The target is a DUF4242 domain-containing protein: MPKYVIEREIPGAGNLTTEELKAISQKSCGVLNKLGPEIQWVESYVTDDKIYCVYVAPNKEMVMEHAKQGGFPANNISEVKRIIDPTTAE

The starting binder is a nanobody, numbered sequentially along its chain: EVQLVESGGGLVQPGGSLRLSCAASRFRVLLYYMYWVRQAPGKGLEWVSEISALAGETKYPDSVKGRFTISRDNAKNTLYLQMNSLRPEDTAVYYCAAISLLNDDRSIDSLEYRGQGTLVTVSS

Structure prediction before any mutation:
Amino acid sequence: MPKYVIEREIPGAGNLTTEELKAISQKSCGVLNKLGPEIQWVESYVTDDKIYCVYVAPNKEMVMEHAKQGGFPANNISEVKRIIDPTTAE
Amino acid sequence: EVQLVESGGGLVQPGGSLRLSCAASRFRVLLYYMYWVRQAPGKGLEWVSEISALAGETKYPDSVKGRFTISRDNAKNTLYLQMNSLRPEDTAVYYCAAISLLNDDRSIDSLEYRGQGTLVTVSS
């Protein structure tokens, strides 16, 4: 099943507190429960003004539907073609 | 503990403009659906603009569409309403209001926070 990296422009994201990030996460999980098991949130990386999210989904349209229902920005959605790490150099 | 403080109201001629501000404290406007609502004398609350949590998508009723613009500044934690082409029927107390992104009920009856209001009078 394809993996996607979503870039979300959220100015000030790096200053969000634990409680505020919990609220965002609860909204995401609520939408995921409505969409069903074919879309899975893997993890997200919160930076100063962007959140980069990693999802597994059957297609880009389902990632966009999650963003629409949750009110999340989805400024760029990239399908992961390959994963590399230090073991790739071996 | 949460406070919403509106400012910028006043007396203006028909066809004029005003910009309202709403300073929020003890919560981030980014995480809330933020609203301007108004109450004309002897009337109930009327929704006049919305900006969504996170994505910042805006909505307006037909009565103000094209004349009013809601915006926010996340760094200043402030909500704005630019009101152009004002009419006497826009005379009201304007309130800044909020509903958490977790609340699926977006009705005027579900407002979680509302400020004290700022009076806008449109008169010759």

All structures and changes in binding described here are computed, not measured.

## Candidate 1: R28F/L30A

Problem: In the binder's CDR1, R28 forms a salt bridge with target E20, touches L16 and hydrogen-bonds to the N15 backbone, while L30 rests on target I10. Is binding impaired by R28F/L30A?

Solution: Yes, predicted binding is impaired, and the starting design remains the current lead. No reliable pose emerges, and either mutation could be responsible.

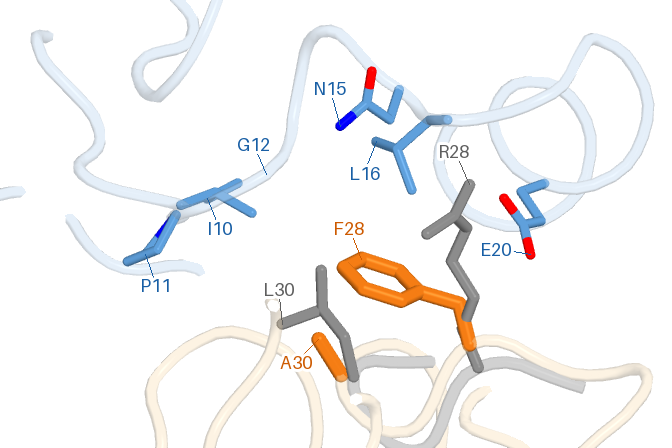
R28F/L30A near target I10, N15, L16 and E20, with old side chains gray, new ones orange and target residues blue. These views use one predicted model apiece and draw its polar contacts as dashes; the text follows the consensus of the predictions, so the two can differ.

## Candidate 2: L30M

Problem: Binder L30 makes a nonpolar contact with target I10. Is the effect of L30M on affinity positive, negative or null?

Solution: Roughly null, as modelled. Methionine touches target I10 and also L16, so another flexible hydrophobic side chain seems to serve equally well.

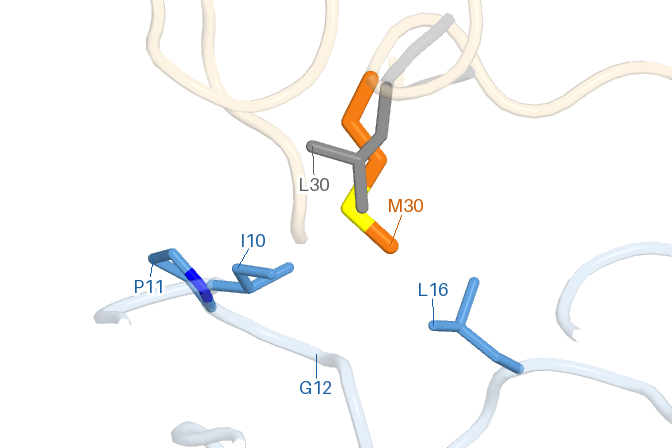
L30M near target I10 and L16.

## Candidate 3: A53Q/L102N

Problem: Binder A53 in CDR2 grazes target G71, and L102 in CDR3 lies against the target helix at A23, Q26 and K27. Claim: A53Q/L102N binds better than the current lead. Agree or disagree?

Solution: Disagree; it is predicted to bind worse, with no dependable pose. Asparagine may spoil a nonpolar contact, or glutamine may crowd the interface.

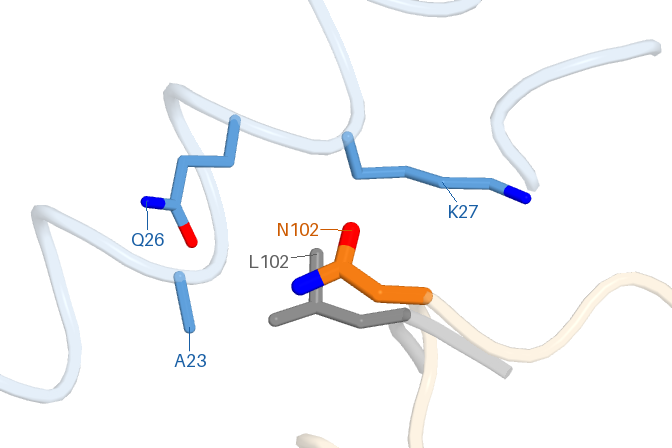
L102N near target A23, Q26 and K27.

## Candidate 4: E57T

Problem: Binder E57 in CDR2 has no lasting contact with the target. What is the impact of E57T on binding strength?

Solution: Computed binding strength is essentially unaffected, probably because threonine also stays clear of the target.

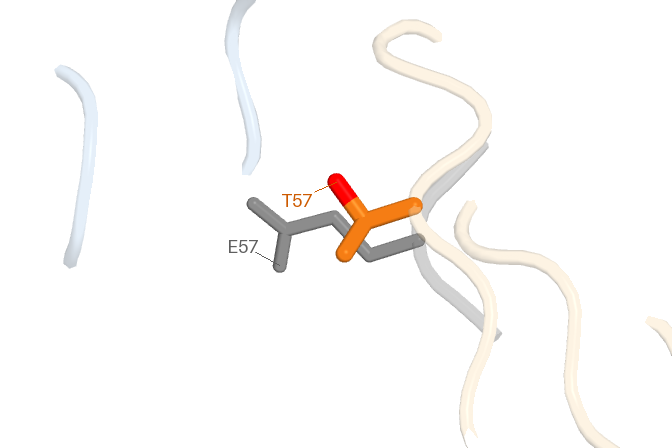
E57T, with no target residue close enough to draw.

## Candidate 5: L31I/L101F

Problem: Binder L31 in CDR1 touches target E20 and I24, and L101 in CDR3 leans on target K27. Does binding drop with L31I/L101F?

Solution: No, predicted binding holds steady. I31 keeps only target E20, while F101 reaches both I24 and K27. That gain may be offset by lost links from binder A55, L102 and D104 to target G71, K27 and K34, respectively.

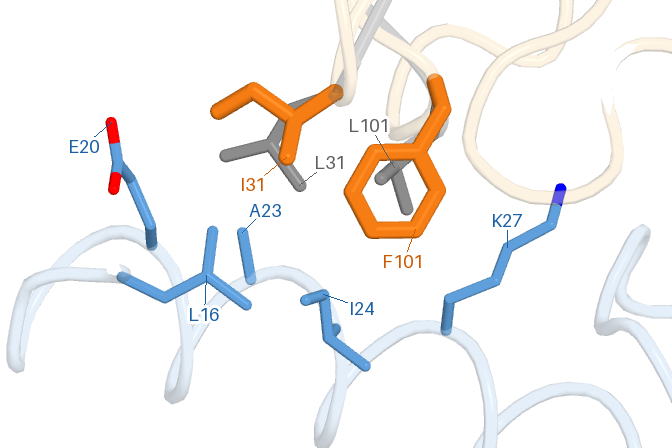
L31I/L101F near target E20, I24 and K27.

## Candidate 6: L54H

Problem: Binder L54 in CDR2 nestles against target I24 and F72. Is binding impaired by L54H?

Solution: Yes, predicted binding is severely impaired, and the pose is uncertain. A polar ring probably suits these hydrophobic partners poorly.

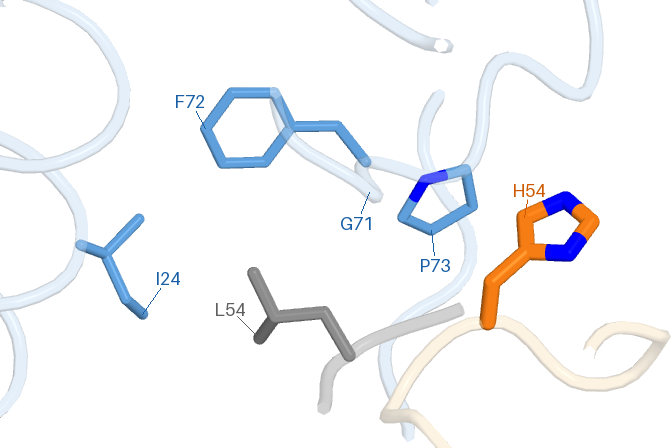
L54H laid onto the current lead's pose, near target I24 and F72.

## Candidate 7: R28Q/L101E

Problem: Binder R28 engages target N15, L16 and E20, and L101 touches target K27. Is the effect of R28Q/L101E positive, negative or null?

Solution: About null for predicted affinity, but the binder sits differently. Q28 only brushes target E19, E20 and A23, and E101 finds no steady partner. The tie therefore says little about either mutation in the original pose.

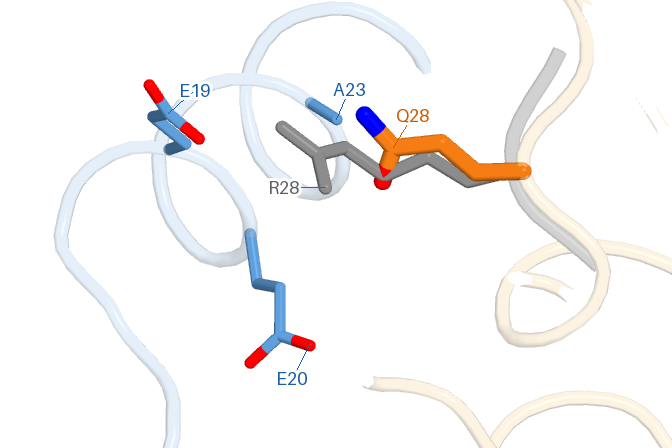
R28Q near target E19, E20 and A23, with the old binder laid onto the new pose.

## Candidate 8: R28G

Problem: Binder R28 supplies the salt bridge to target E20 and the hydrogen bond to N15. Claim: R28G binds better than the current lead. Agree or disagree?

Solution: Disagree; modelled binding is about equal. Glycine scarcely reaches E20, and binder A55 loses its backbone hydrogen bond to target G71. A new contact between binder L54 and target I10 may partly compensate.

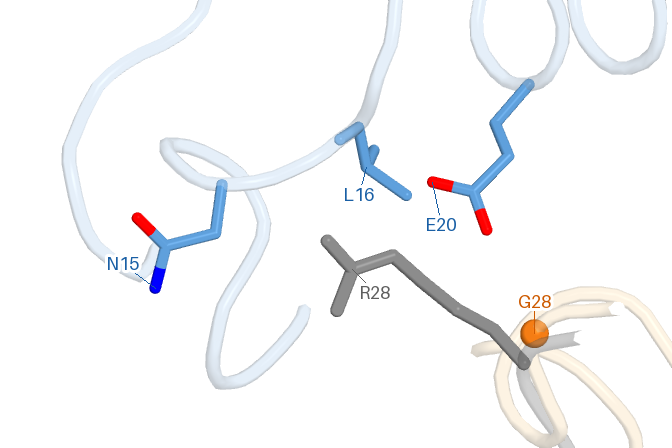
R28G near target N15, L16 and E20.

## Candidate 9: L54S

Problem: Binder L54 covers target I24 and F72. How does L54S affect binding strength?

Solution: Predicted binding strength decreases sharply, leaving no trustworthy pose. Serine is likely too small and polar to cover this patch.

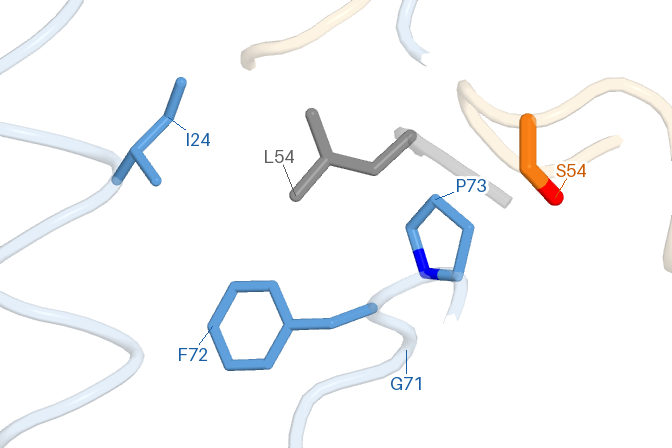
L54S laid onto the current lead's pose, near target I24 and F72.

## Candidate 10: L54K

Problem: L54K puts a long, charged side chain where the binder's leucine meets target I24 and F72. Does binding drop?

Solution: Yes, computed binding drops steeply, and the binder cannot be placed reliably. Together with histidine and serine, lysine suggests that this site needs a nonpolar residue.

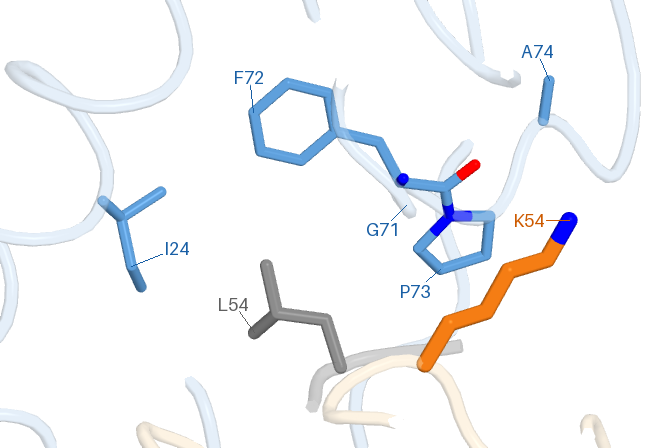
L54K laid onto the current lead's pose, near target I24, F72 and P73.

## Candidate 11: L101E

Problem: Binder L101 rests against target K27. Is binding impaired by L101E alone?

Solution: Yes, it is predicted to be impaired, with no settled pose. Although glutamate could pair with lysine, nonpolar contact with the lysine's carbon chain may matter more. The tie in candidate 7 involved a second mutation and another pose.

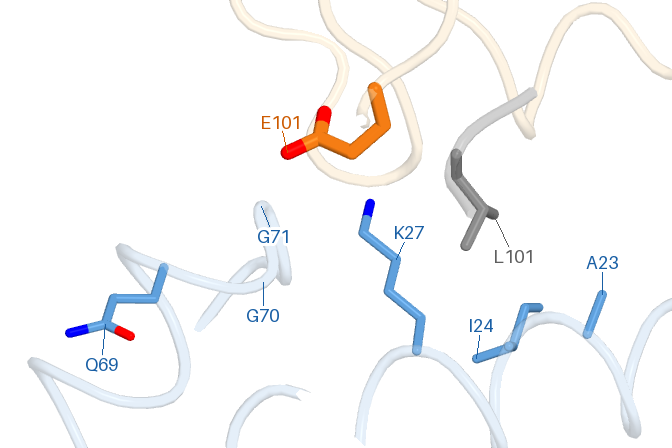
L101E near target A23, I24 and K27.

## Candidate 12: L31T

Problem: Binder L31 contacts target E20 and I24. Is the effect of L31T on affinity positive, negative or null?

Solution: Close to null in the prediction. Threonine keeps only E20, and binder A55 and D104 lose their bonds to target G71 and K34. The contacts do not explain why this costs so little.

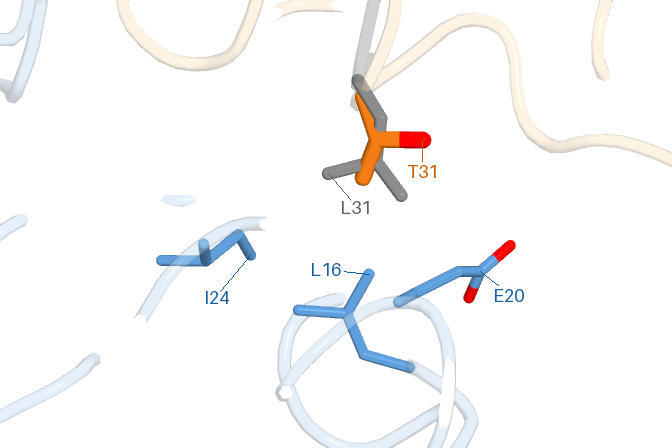
L31T near target L16, E20 and I24.

## Candidate 13: L101K

Problem: Binder L101 lies alongside target K27. Claim: L101K binds better than the current lead. Agree or disagree?

Solution: Disagree; it is expected to bind worse, and its placement is unclear. Repulsion from K27 may contribute, but glutamate alone also fares badly, pointing to lost nonpolar contact.

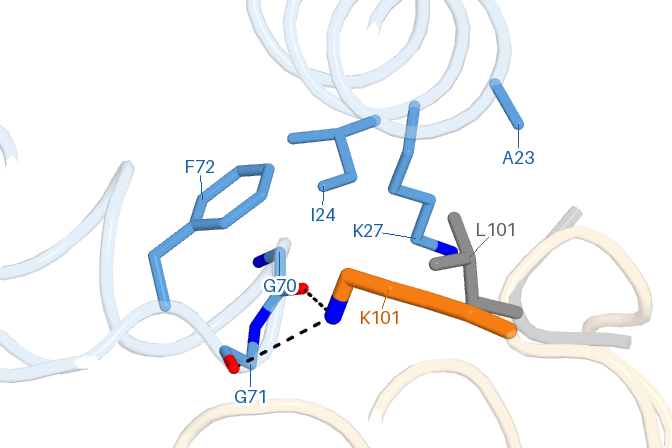
L101K near target I24, K27 and F72.

## Candidate 14: R28M/L31F

Problem: Binder R28 contacts target N15, L16 and E20, while L31 touches E20 and I24. What does R28M/L31F do to binding strength?

Solution: Modelled binding strength decreases greatly, with no convincing pose. Since position 28 tolerates even glycine, crowding by F31 is plausible, though neither mutation is tested alone.

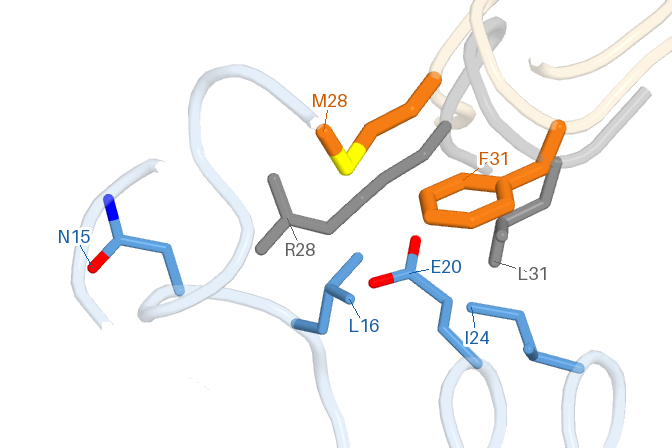
R28M/L31F near target N15, L16, E20 and I24.

## Candidate 15: R28K/D109G

Problem: Binder R28 reaches target N15, L16 and E20, whereas D109 in CDR3 has no persistent target contact. Does binding drop with R28K/D109G?

Solution: No, predicted binding climbs, and this becomes the current lead. K28 keeps the N15 hydrogen bond and E20 salt bridge but leaves L16, and G109 gains no partner. The contacts do not explain the improvement, and neither mutation can be credited alone.

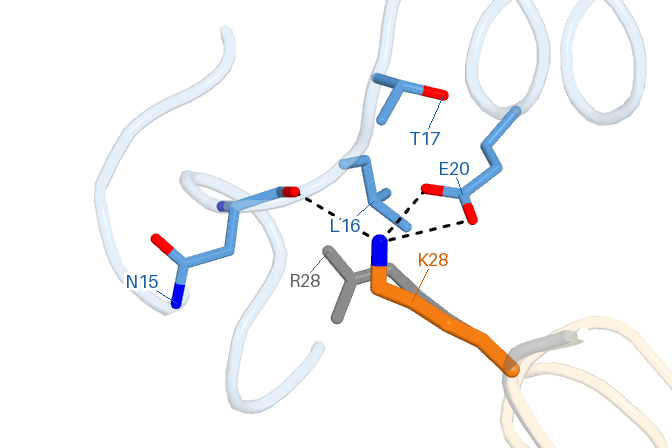
R28K near target N15, L16 and E20.

## Candidate 16: K28R/L102V

Problem: Binder K28 bonds to target N15 and E20, and L102 spans target A23, Q26 and K27. Is binding impaired by K28R/L102V?

Solution: Yes, computed binding is impaired. R28 makes the same contacts as lysine, while V102 retains only A23. Valine's shorter reach is a likely cause, although the return to arginine may contribute.

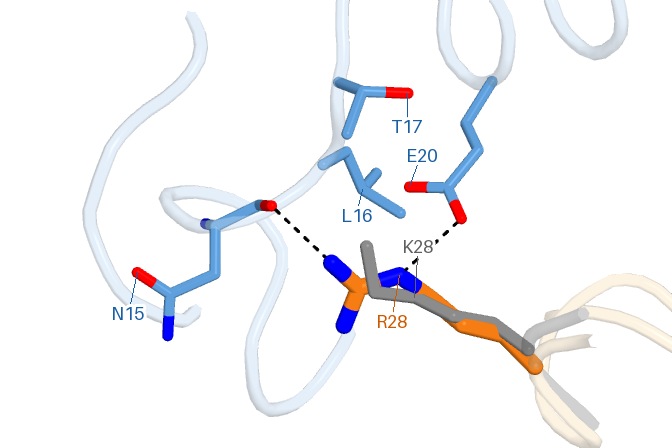
K28R near target N15, L16 and E20.

## Candidate 17: Y33H

Problem: Binder Y33 in CDR1 only skims target G71. Is the effect of Y33H on affinity positive, negative or null?

Solution: Positive in the prediction, so Y33H joins the current lead. H33 has no stable target contact, and binder K28 loses its hydrogen bond to target N15. Binder R106 no longer sits near target K27, so the benefit may come indirectly from less repulsion between positive charges.

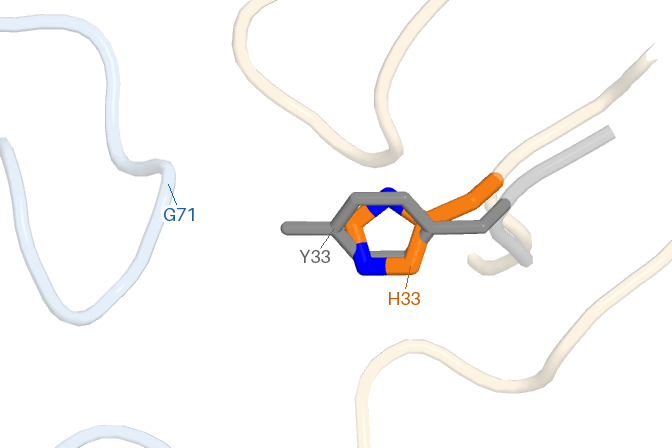
Y33H near target G71.

## Candidate 18: K28S

Problem: Binder K28 now lies against target E20 and forms a salt bridge with it. Claim: K28S binds better than the current lead. Agree or disagree?

Solution: Disagree; predicted binding is worse. Serine hardly reaches E20, and binder L31 loses a contact with target L16. The salt bridge probably matters in this design, although the starting binder tolerates its loss in R28G.

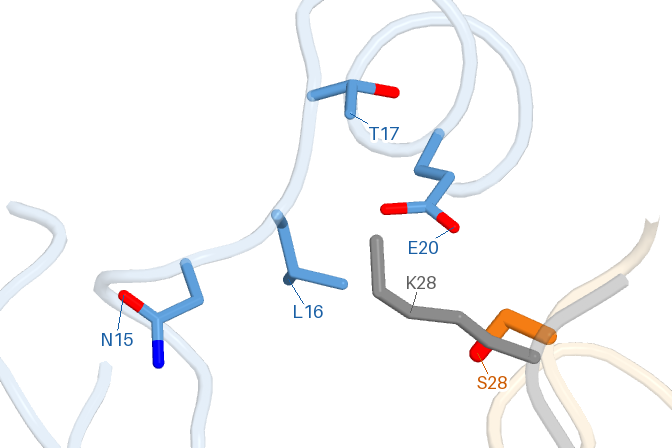
K28S near target N15, L16 and E20.

## Candidate 19: L31I

Problem: In the current lead, binder L31 touches target L16, E20 and I24. What is the impact of L31I on binding strength?

Solution: Predicted binding strength increases, and L31I is kept. I31 retains E20 and I24, binder K28 regains its hydrogen bond to target N15, and binder L101 loses a backbone hydrogen bond to target K27. Isoleucine's branching may seat CDR1 better here; the tie in candidate 5 involved L101F and an earlier design.

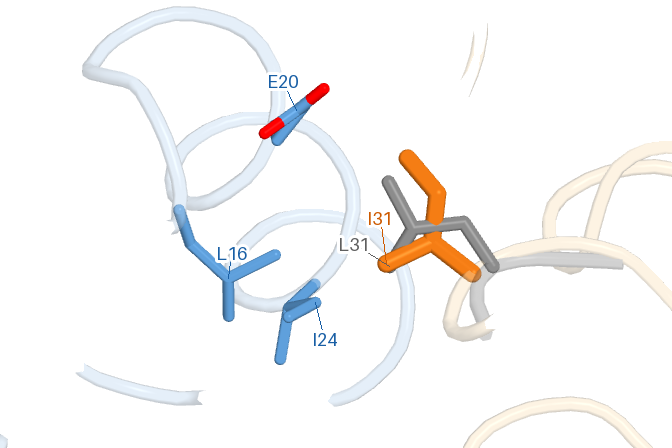
L31I near target L16, E20 and I24.

## What this target wants

The best design overall carries R28K/L31I/Y33H/D109G and is predicted to bind far better than the start, with a confidently modelled interface: EVQLVESGGGLVQPGGSLRLSCAASRFKVLIYHMYWVRQAPGKGLEWVSEISALAGETKYPDSVKGRFTISRDNAKNTLYLQMNSLRPEDTAVYYCAAISLLNDDRSIGSLEYRGQGTLVTVSS

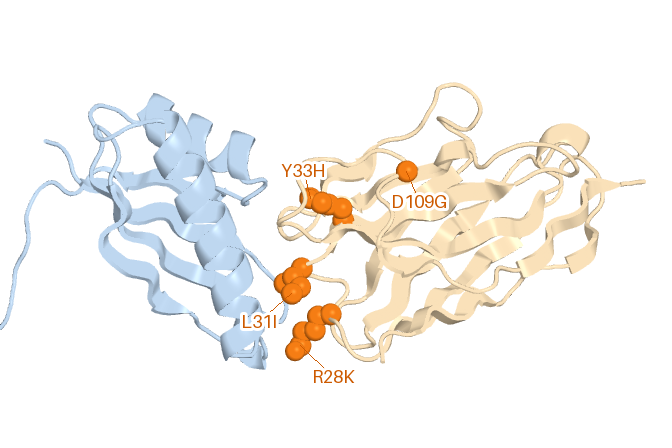
The final complex, with the target pale blue, the binder pale orange and side chains that differ from the start as orange spheres.

The predictions favor nonpolar side chains around target I24. Binder L54, against I24 and F72, is the clearest case. I31 and L101 also contact I24, L102 spans target A23, Q26 and K27, and leucine or methionine at binder position 30 covers target I10.

Polar contacts surround this core. Binder K28 pairs with target E20 and the N15 backbone, and its positive charge appears useful in the later designs. Binder D104 pairs with target K27 and K34, while A55 and framework N74 hydrogen-bond to the backbones of target G71 and P11, though these three binder positions are untested. The predictions also favor H33, and G109 alongside K28, although neither H33 nor G109 steadily touches the target.

They disfavor polar or charged residues at binder position 54 and a charge introduced alone at 101. Smaller residues at 102 and phenylalanine at 31 also look unfavorable, on the weaker evidence of paired mutations.